# Editing an antibody Fv against a Labedella recombinase domain

The target is a resolvase/invertase-type recombinase catalytic domain-containing protein from Labedella.

Target sequence: MAIMGYARAVGRGDALEKQIAALEAAGIDDLFVDKLGAGREGFPALTECLTSLDAGDVLTVTDIESLPRGVPALVGVIRQVRARGAHFRELSGRYDTTTARGAAFFQWIDALEQRLE

Starting Fv, numbered sequentially along each chain: VH: DVQLQESGPSLVKPSQTLSLTCSVTGDSVSGSYWSWIRKFPGNRLEYMGYVLSERRKLYNPSLKSRISITRDTSKNQYYLDLNSVTTEDTATYYCANEIKFYWGQGTLVTVSA VL: DIVLTQSPATLSVTPGNSVSLSCRASQSVDIQLHWYQQKSHESPRLLIKYAYIRESGIPSRFSGSGSGTDFTLSINSVETEDFGMYFCQQTYSRPQTFGGGTKLEIK

Computed backbone of the complex, before any changes:
Amino acid sequence: MAIMGYARAVGRGDALEKQIAALEAAGIDDLFVDKLGAGREGFPALTECLTSLDAGDVLTVTDIESLPRGVPALVGVIRQVRARGAHFRELSGRYDTTTARGAAFFQWIDALEQRLE
Amino acid sequence: DVQLQESGPSLVKPSQTLSLTCSVTGDSVSGSYWSWIRKFPGNRLEYMGYVLSERRKLYNPSLKSRISITRDTSKNQYYLDLNSVTTEDTATYYCANEIKFYWGQGTLVTVSA
Amino acid sequence: DIVLTQSPATLSVTPGNSVSLSCRASQSVDIQLHWYQQKSHESPRLLIKYAYIRESGIPSRFSGSGSGTDFTLSINSVETEDFGMYFCQQTYSRPQTFGGGTKLEIK
């Protein structure tokens, strides 16, 4: 099981440094960062992170807003995580598929996608 | 506190296998990326490779046919084996973790007849 | 492999003056570029991580800047304890690579 951290530039300039610090404090095993890649370049570090996930690994972010914005993009990321047998965790604990309570997040994503048609 | 300590021979003959051990205290080798890095005379650093698990390894292509990095989680150690050494493999060898920014003290290995 | 080119190879400076060290990557490494100091017979010491984040315990006279392919380590008011080798390292693409180093020596 590897804890795979992801951080990206969002909003104010020092937000990325705070994400990196929080992920390091949480004891991540690897860190993927998109500052220049966040936008038109299609999030190359996130793509590398997702393709490197093995079963039981945990994609970890400080906030789900670190993932690409928009329901289709978010669903796409979470579906890739699940397809690889991996988990998703937000450091706040609001979303954490490694727990029995949090495992329902995948079902909520399935329901949301289905309603989007 | 986390400490990494290299151990192994300081002198190896050409054509033999160089084998080093890294002993880790204060953290577990079962997680993260555990690396070997060497510094040649003249201060050039070369990243050699890492181990995360038996199936999750990466070796520098320049060493791919000669290098093996393995771990023993029960001893909390990981290892470097470099086959068919020459005098050009004389270097200071470091164990390291560049995700967590840990470095060992380094051990000088001289390859000579 | 991503090649990191450091310049100058050697930099002589009088204590109290300021210097800038360059690291250029052959392709973008975003901000996953780290700076180390290494003195003789010592392990590398992390100074700056992720291009601009100063490591805890590092004096404020050290700073980093840049993103993509061009990076700079700046040392304001160099002190005699600062002489030694300085290396950049990228962790964006595997295998991770190092620059060739810049030797900072006291004039």
């Amino acid at each position: 099981m590897a804890i795979m951290g992801y951080a990206r530039a969002v909003g104010r300039g020092d937000a990325l440094e705070k994400q990196i610090a929080a992920l390091e404090a949480a004891g991540i095993d690897d860190l993927f960062v998109d500052k220049l890649g966040a936008g038109r370049e299609g999030f190359p570090a996130l793509t590398e992170c997702l393709t490197s996930l093995d079963a039981g690994d945990v994609l970890t972010v400080t906030d789900i807003e670190s993932l690409p914005r928009g329901v289709p993009a978010l669903v796409g990321v979470i579906r890739q995580v699940r397809a690889r047998g991996a988990h998703f965790r937000e450091l706040s604990g609001r979303y954490d598929t490694t727990t029995a309570r949090g495992a329902a997040f995948f079902q909520w994503i399935d329901a949301l996608e289905q309603r989007l048609e | 506190d986390v400490q990494l300590q290299e151990s192994g021979p300081s002198l190896v003959k050409p054509s033999q296998t160089l084998s080093l051990t890294c002993s880790v205290t204060g953290d577990s080798v079962s997680g993260s990326y555990w690396s070997w890095i060497r510094k040649f005379p003249g201060n050039r650093l070369e990243y050699m490779g890492y181990v995360l698990s038996e199936r999750r390894k990466l070796y520098n292509p320049s060493l791919k046919s000669r290098i093996s990095i393995t771990r023993d989680t029960s001893k909390n150690q990981y290892y470097l084996d470099l086959n068919s050494v020459t005098t050009e493999d004389t270097a200071t060898y470091y164990c390291a973790n560049e995700i967590k920014f840990y470095w060992g003290q380094g051990t000088l290995v001289t390859v000579s007849a | 492999d991503i090649v990191l080119t450091q310049s100058p190879a050697t930099l002589s400076v009088t204590p109290g003056n300021s210097v800038s060290l360059s690291c250029r990557a052959s392709q973008s490494v975003d901000i996953q570029l780290h700076w180390y100091q290494q003195k003789s017979h010592e392990s590398p010491r992390l100074l700056i991580k992720y291009a601009y984040i100063r490591e805890s315990g590092i004096p404020s006279r050290f700073s980093g800047s840049g993103s993509g392919t061009d990076f700079t380590l700046s040392i304001n008011s160099v002190e005699t304890e600062d002489f030694g080798m300085y290396f950049c390292q990228q962790t964006y693409s595997r295998p991770q690579t190092f620059g060739g180093g810049t030797k900072l020596e006291i004039k």

All structures and outcomes here are model predictions, not experimental measurements.

## Design 1

The edits are light-chain D30→G + K49→Y. Light-chain D30, in CDR-L1, lies against target D34, K35 and L36 and hydrogen-bonds to the backbone of K35, L36 and G37. Framework K49 forms a salt bridge with target E24.

Applied together, the edits yield a far looser predicted binder, so the starting Fv remains the parent sequence, the best design so far. The model finds no reliable binding arrangement. Glycine has no side chain to accept hydrogen bonds and tyrosine has no positive charge, so either loss could be responsible.

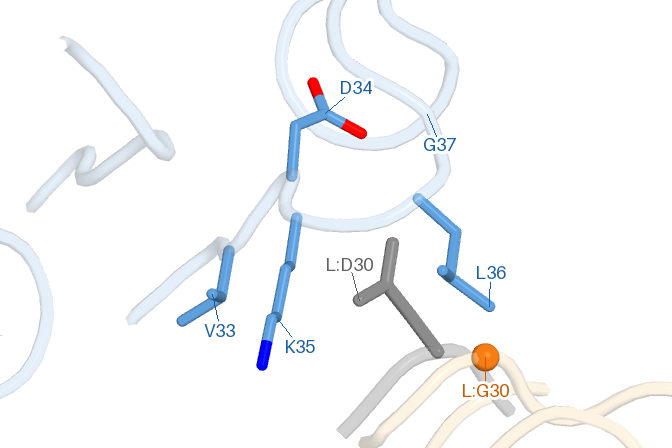
Light-chain D30→G, overlaid on the parent pose near target V33 to G37, with the old side chain gray, the new one orange and target residues blue. Throughout, dashed lines are the polar contacts of just the one model drawn; the text follows the consensus of the predictions, so the two can differ.

## Design 2

The edits are heavy-chain S32→G + light-chain Y52→S. S32, in CDR-H1, rests on target D29 and hydrogen-bonds with it, partly through its own backbone. Y52, in CDR-L2, only grazes target L16, E17 and K35.

According to the prediction, this variant binds much worse than the parent sequence and is dropped. Its placement is uncertain. Glycine can still make backbone hydrogen bonds, so the missing serine hydroxyl or tyrosine ring is the more likely cause.

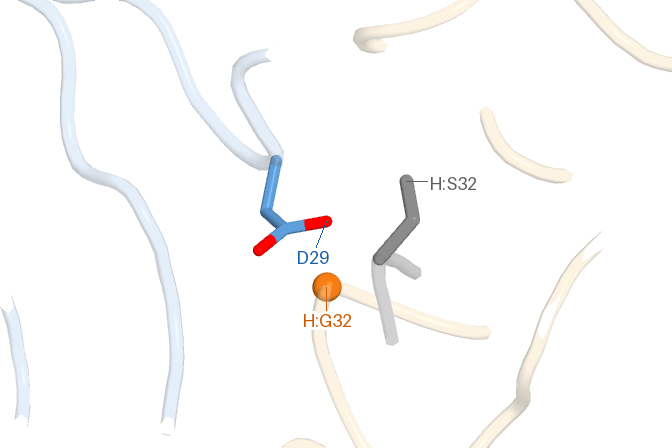
Heavy-chain S32→G beside target D29.

## Design 3

The edits are heavy-chain Y33→F + light-chain Q32→F. Y33, in CDR-H1, lies over target D29 and D30 and hydrogen-bonds to the latter. Q32, in CDR-L1, contacts target V33 and hydrogen-bonds to its backbone.

The pair seems to hurt modelled binding badly and is discarded. No dependable pose emerges. Phenylalanine can supply neither side-chain hydrogen bond, which may leave polar groups on the target's strands without partners.

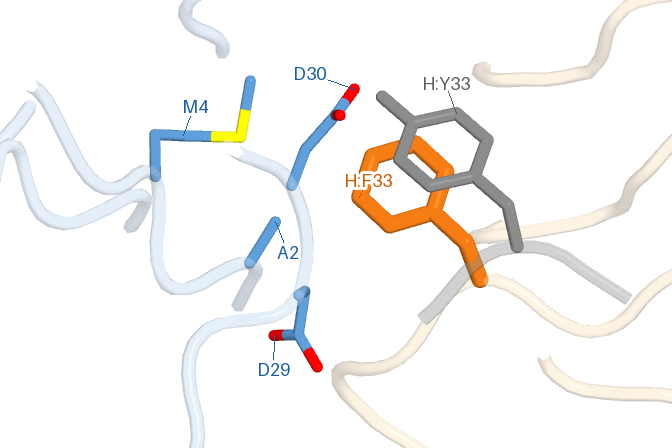
Heavy-chain Y33→F with target A2, M4, D29 and D30.

## Design 4

The edits are light-chain I31→F + Y92→M. I31, in CDR-L1, nestles against target L16, V33 and K35, while Y92, in CDR-L3, just brushes target P44.

In silico, these edits should lower affinity sharply, and the parent sequence stands. The model cannot place the variant with confidence. A rigid ring may fit poorly in the space isoleucine fills, although the methionine could also contribute.

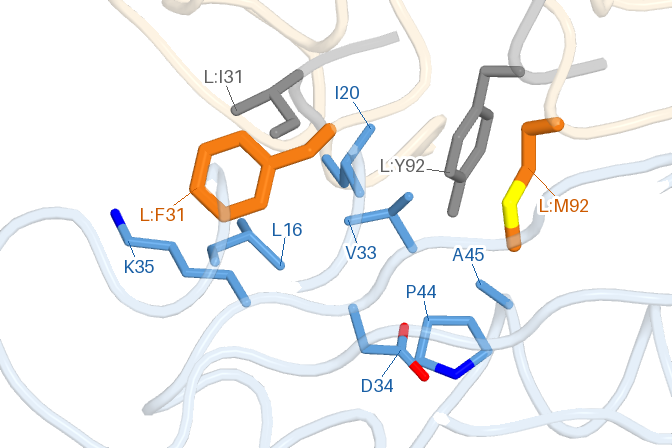
Light-chain I31→F + Y92→M among target L16, V33, K35 and P44.

## Design 5

The edits are light-chain Y52→L + R94→K. Y52 has only glancing contact with target L16, E17 and K35. R94, in CDR-L3, forms a salt bridge with target D30.

The predicted change in binding is a large decrease, so neither edit is kept. K94 preserves the salt bridge, and L52 grazes only target K35. Elsewhere, light-chain D30 loses its hydrogen bond to target G37, and light-chain S67 leaves target L36. A loosened hold on this part of the target may contribute, but the contacts hardly explain so large a drop.

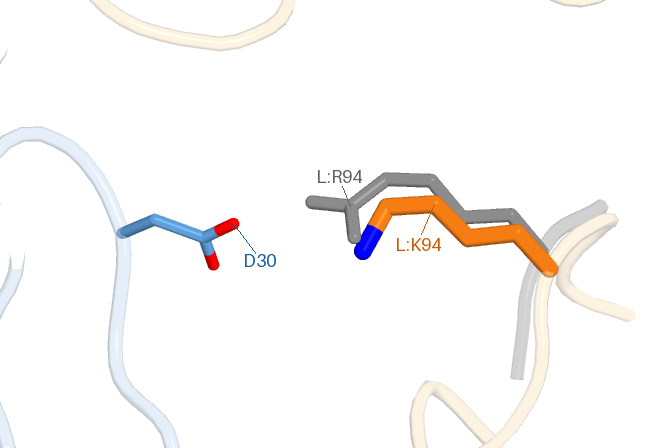
Light-chain R94→K beside target D30.

## Design 6

The edits are light-chain S28→G + R94→H. S28, in CDR-L1, scarcely reaches target L36, and R94 pairs with target D30.

Applied to the parent sequence, they yield a much looser computed binder and are set aside. No convincing complex forms in the model. Histidine is shorter than arginine and mostly neutral, so it probably cannot sustain the salt bridge. Glycine may also make CDR-L1 more mobile.

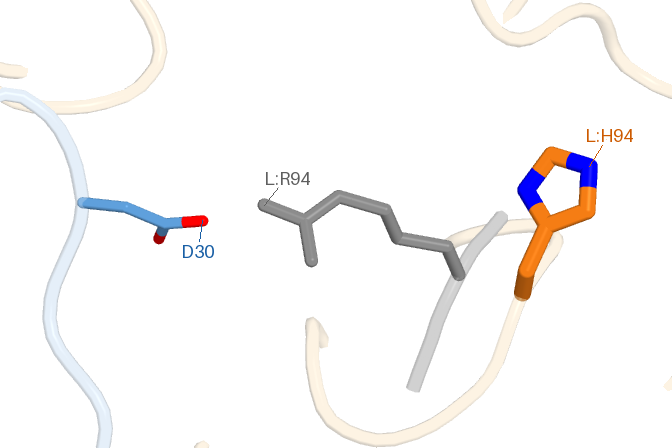
Light-chain R94→H, overlaid on the parent pose beside target D30.

## Design 7

The edits are heavy-chain S32→R + light-chain I53→T. S32 hydrogen-bonds with target D29, and I53, in CDR-L2, leans on target E17 in a helix.

According to the prediction, the variant binds far worse than the parent sequence, which is retained. The pose is unresolved. Arginine complements aspartate in charge but may be too large for such a close backbone contact, and threonine offers less nonpolar surface than isoleucine.

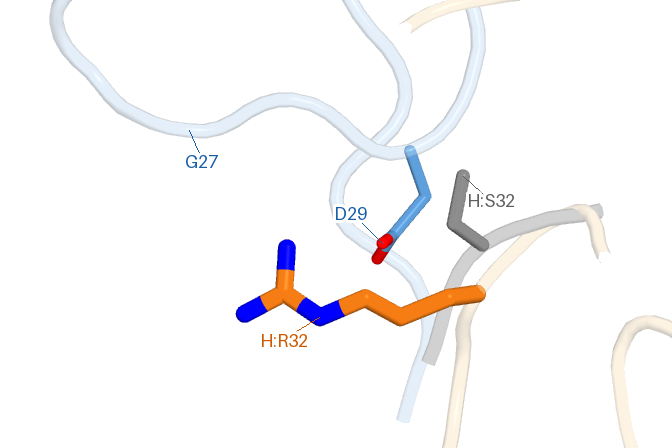
Heavy-chain S32→R near target G27 and D29.

## Design 8

The edits are heavy-chain Y33→R + light-chain Y50→R. Y33 covers target D29 and D30, with a hydrogen bond to D30. Y50, in CDR-L2, rests on target I20 and L31.

This combination appears very harmful to predicted binding and is not carried forward. The model settles on no trustworthy pose. The two arginines face different surroundings, one acidic and one hydrophobic. Chemistry makes the charge against target I20 and L31 the stronger suspect, though this design does not separate them.

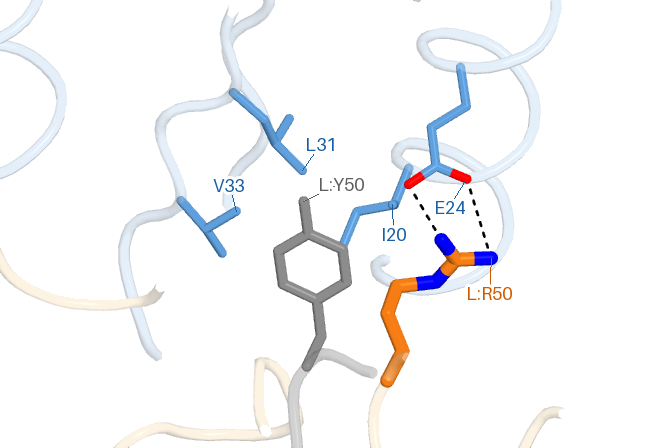
Light-chain Y50→R with target I20, E24, L31 and V33.

## Design 9

The edits are light-chain Y92→R + R94→I. Y92 lightly touches target P44, and R94 makes its salt bridge to target D30.

In silico, the pair should reduce affinity greatly, leaving the parent sequence unchanged. The binding geometry is uncertain. CDR-L3 keeps its net charge, but isoleucine cannot pair with aspartate, and an arginine near target P44 is probably misplaced to take over.

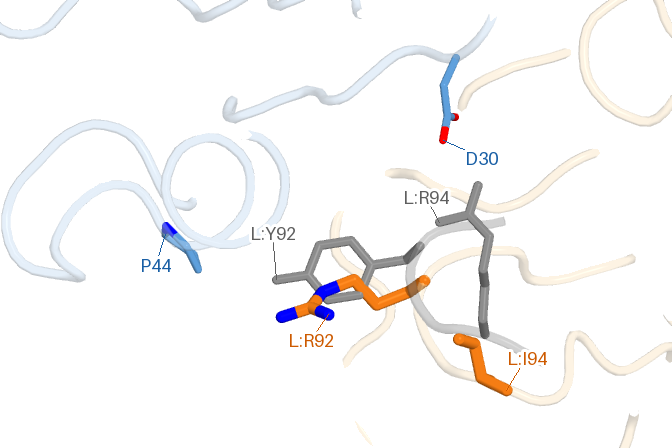
Light-chain Y92→R + R94→I, overlaid on the parent pose with target D30 and P44.

## Design 10

The edits are light-chain D30→L + Y50→L. Light-chain D30 hydrogen-bonds to the target backbone from K35 to G37, despite sitting near the like charge of target D34. Y50 covers target I20 and L31.

Computed binding shows a large decrease, and the edits are dropped. No reliable pose is found. Leucine at position 30 removes the charge repulsion but also the side chain's hydrogen bonding, which may matter more. At position 50, it may cover less than the ring does.

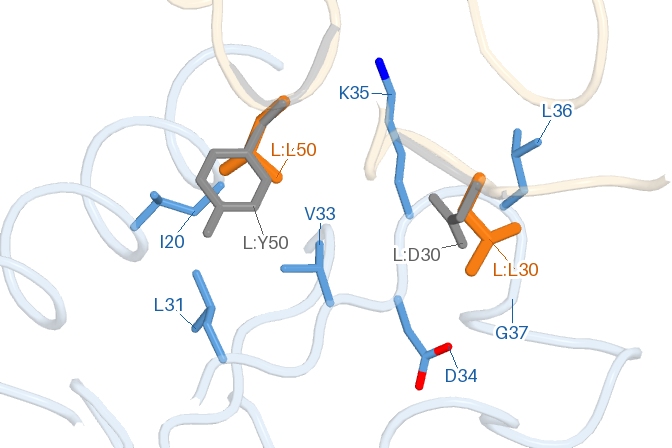
Light-chain D30→L + Y50→L, overlaid on the parent pose with target I20, L31 and V33 to G37.

## Design 11

The edits are heavy-chain S32→G + light-chain Q32→N. S32 contacts and hydrogen-bonds with target D29. Q32 touches target V33 and hydrogen-bonds to its backbone.

Applied together, they yield a tighter predicted binder, which becomes the parent sequence. G32 keeps the backbone hydrogen bond to target D29, and N32 keeps the bond to target V33. Light-chain Y50 gains contact with V33, while light-chain I31 loses target L16. The shorter residues may let the surfaces settle together, though neither earns the credit alone. Since S32→G also appears in design 2, suspicion there shifts toward light-chain Y52→S.

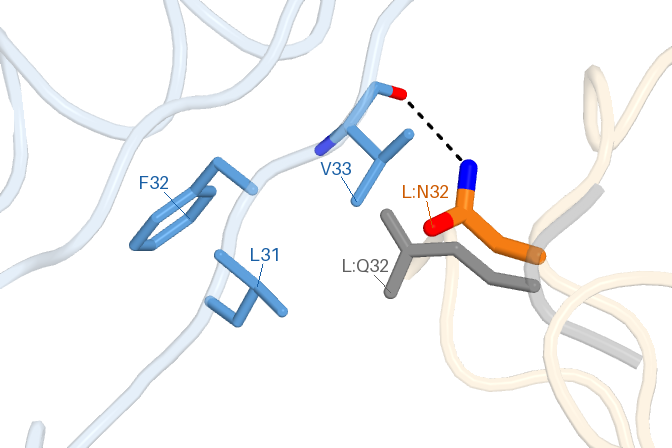
Light-chain Q32→N beside target L31, F32 and V33.

## Design 12

The edits are heavy-chain R56→L + light-chain I53→T. R56, in CDR-H2, forms salt bridges with target D54 and D57 and hydrogen-bonds to the backbone of target S52. I53 rests on target E17.

According to the prediction, this variant binds much worse than the new parent sequence and is discarded. It has no well-defined pose. Leucine cannot replace arginine's polar interactions with the acidic loop. However, I53→T is shared with design 7 and may carry part of the cost.

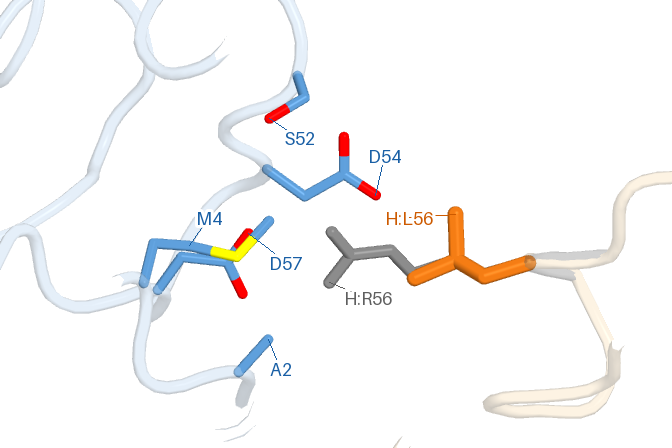
Heavy-chain R56→L, overlaid on the parent pose near target S52, D54 and D57.

## Design 13

The edits are light-chain D30→K + Y52→K. Light-chain D30 bonds to the target backbone around K35, close to target D34. Y52 skims target L16, E17 and K35.

The two lysines seem to damage modelled binding severely and are not kept. The model gives no dependable arrangement. Although target D34 and E17 are acidic, lysine cannot accept backbone hydrogen bonds as aspartate does, and both new charges may be repelled by target K35.

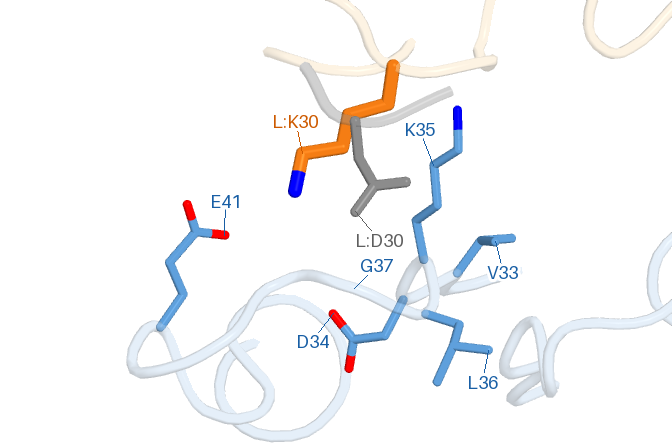
Light-chain D30→K with target V33 to G37 and E41.

## Design 14

The edits are heavy-chain G32→K + light-chain D30→W. G32 makes a backbone hydrogen bond to target D29, and light-chain D30 holds the target backbone from K35 to G37.

In silico, these edits should lower affinity steeply, so the parent sequence stays. The variant cannot be placed reliably. Both edits add bulk where the binder approaches closely, and crowding at either site could disrupt the hydrogen bonds.

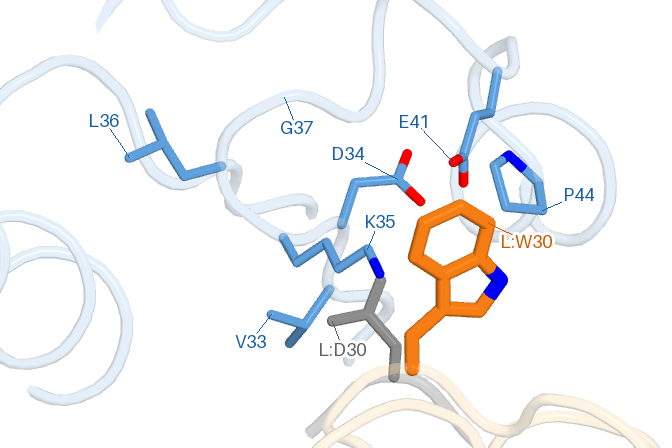
Light-chain D30→W with target V33 to G37, E41 and P44.

## Design 15

The edits are light-chain N32→Q + Y50→F. N32 hydrogen-bonds to the backbone of target V33, and Y50 lies across target I20, L31 and V33.

The predicted change is a large decrease in binding, and both edits are dropped. F50 retains the ring's contacts and light-chain Y92 gains contact with target P44, but Q32 only brushes target V33 and A45. The lost hydrogen bond is a plausible cause. Yet glutamine makes that bond in the starting Fv, so its fit probably depends on context, perhaps including the Y50 hydroxyl.

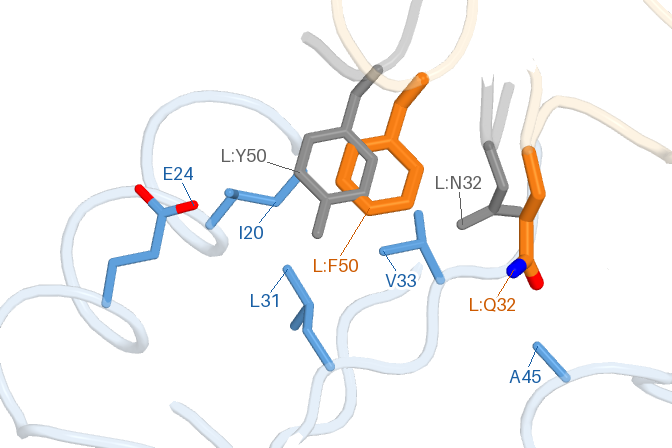
Light-chain N32→Q + Y50→F with target I20, L31, V33 and A45.

## Design 16

The edits are heavy-chain Y33→R + F101→A. In the parent sequence, Y33 lies against target D29 and D30, while F101, in CDR-H3, hardly reaches target E24.

Applied to this binder, they yield tighter predicted binding, and the variant becomes the parent sequence. R33 forms a salt bridge with target D30, and A101 makes no lasting target contact. Heavy-chain L52 gains contact with target M4, light-chain Y52 hydrogen-bonds to the backbone of target G13, and light-chain Y92 meets target P44. Heavy-chain R56 loses its packing on target D54, and light-chain D30 loses its contact with target D34 and its bond to L36.

Charge pairing is the likeliest benefit, although F101→A may help the interface shift. The result also points toward light-chain Y50→R as the problem in design 8.

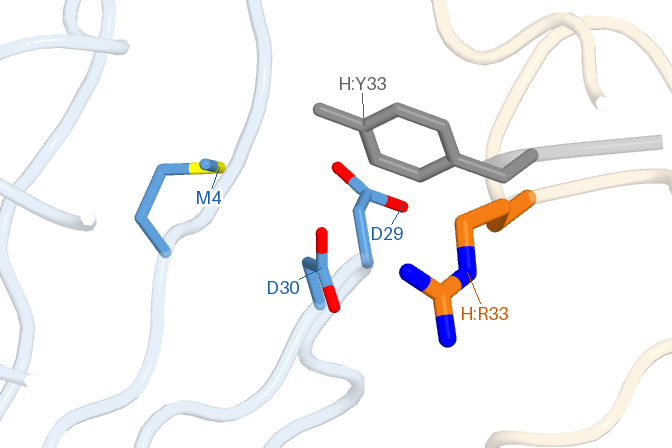
Heavy-chain Y33→R with target M4, D29 and D30.

## Design 17

The edits are heavy-chain R33→F + light-chain I31→H. R33 pairs with target D30, and I31 fits against target V33 and K35.

According to the prediction, the variant binds far worse than the parent sequence and is set aside. F33 touches target M4, D29 and D30 but cannot form the salt bridge. H31 contacts target K35 and L36, leaving V33. Heavy-chain R56 regains packing on target D54, while the heavy-chain L52 contact with M4 and the light-chain Y52 bond to G13 disappear. The new packing apparently does not repay the lost charge pair and hydrophobic fit.

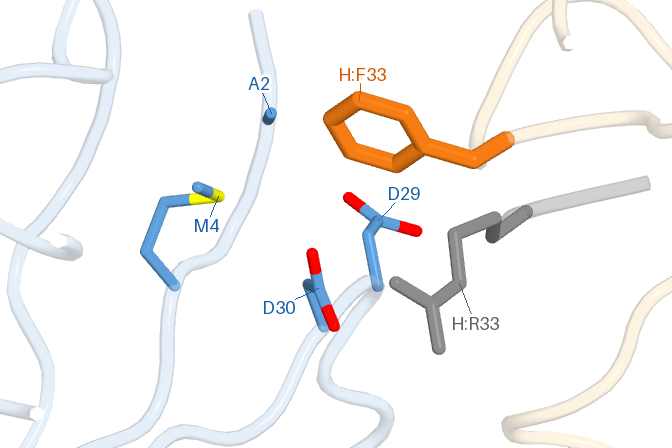
Heavy-chain R33→F with target A2, M4, D29 and D30.

## Design 18

The edits are heavy-chain G31→S + L52→R. G31, in CDR-H1, grazes target D29, and L52, in CDR-H2, rests on target M4 and D29.

The pair seems roughly neutral for predicted binding, and the parent sequence is retained. S31 still only grazes D29. R52 keeps contact with M4 and adds a salt bridge to target D30 and a hydrogen bond to the backbone of target S52. Meanwhile, heavy-chain R56 loses its bridge to target D57, and light-chain Y52 loses its bond to G13. Gains and losses may cancel.

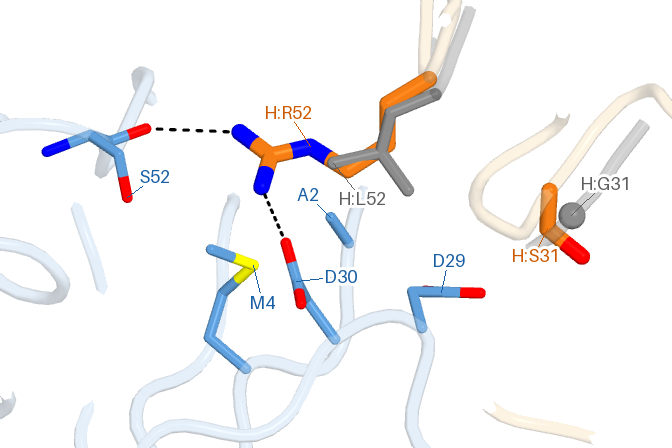
Heavy-chain G31→S + L52→R with target M4, D29, D30 and S52.

## The final design

Design 16 is the best overall, with a confidently modelled interface and better predicted binding than the starting Fv. It carries heavy-chain S32→G + Y33→R + F101→A and light-chain Q32→N.

Final sequence: VH: DVQLQESGPSLVKPSQTLSLTCSVTGDSVSGGRWSWIRKFPGNRLEYMGYVLSERRKLYNPSLKSRISITRDTSKNQYYLDLNSVTTEDTATYYCANEIKAYWGQGTLVTVSA VL: DIVLTQSPATLSVTPGNSVSLSCRASQSVDINLHWYQQKSHESPRLLIKYAYIRESGIPSRFSGSGSGTDFTLSINSVETEDFGMYFCQQTYSRPQTFGGGTKLEIK

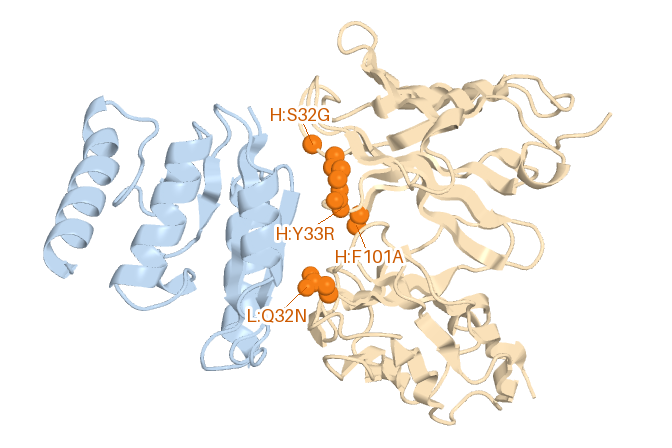
The final complex, with the target pale blue, the binder pale orange and side chains that differ from the start as orange spheres.

## What this target wants from a binder

The predictions favor positive side chains placed against the target's acidic groups. Heavy-chain R33 pairs with target D30, heavy-chain R56 with D54 and D57, and light-chain K49 with E24. Light-chain R94 pairs with target E48 in the final complex, having started at D30. A further arginine at heavy-chain 52 brings no evident gain.

Where the binder approaches closely, they favor compact residues that preserve hydrogen bonds: heavy-chain G32 at target D29, light-chain N32 at target V33, and light-chain D30 at target K35, despite the nearby D34. The hydrophobic patch of target L16, I20, L31 and V33 suits light-chain I31, Y50 and I53. Light-chain Y52 and Y92 also appear worth keeping, as their slight initial contacts become firmer ones with target G13 and P44.

The predictions disfavor bulk at heavy-chain 32, rings at light-chain 31, charge at light-chain 50, and replacement of light-chain D30 or the salt-bridging residues. Because every design combines edits, these preferences for individual positions remain inferences.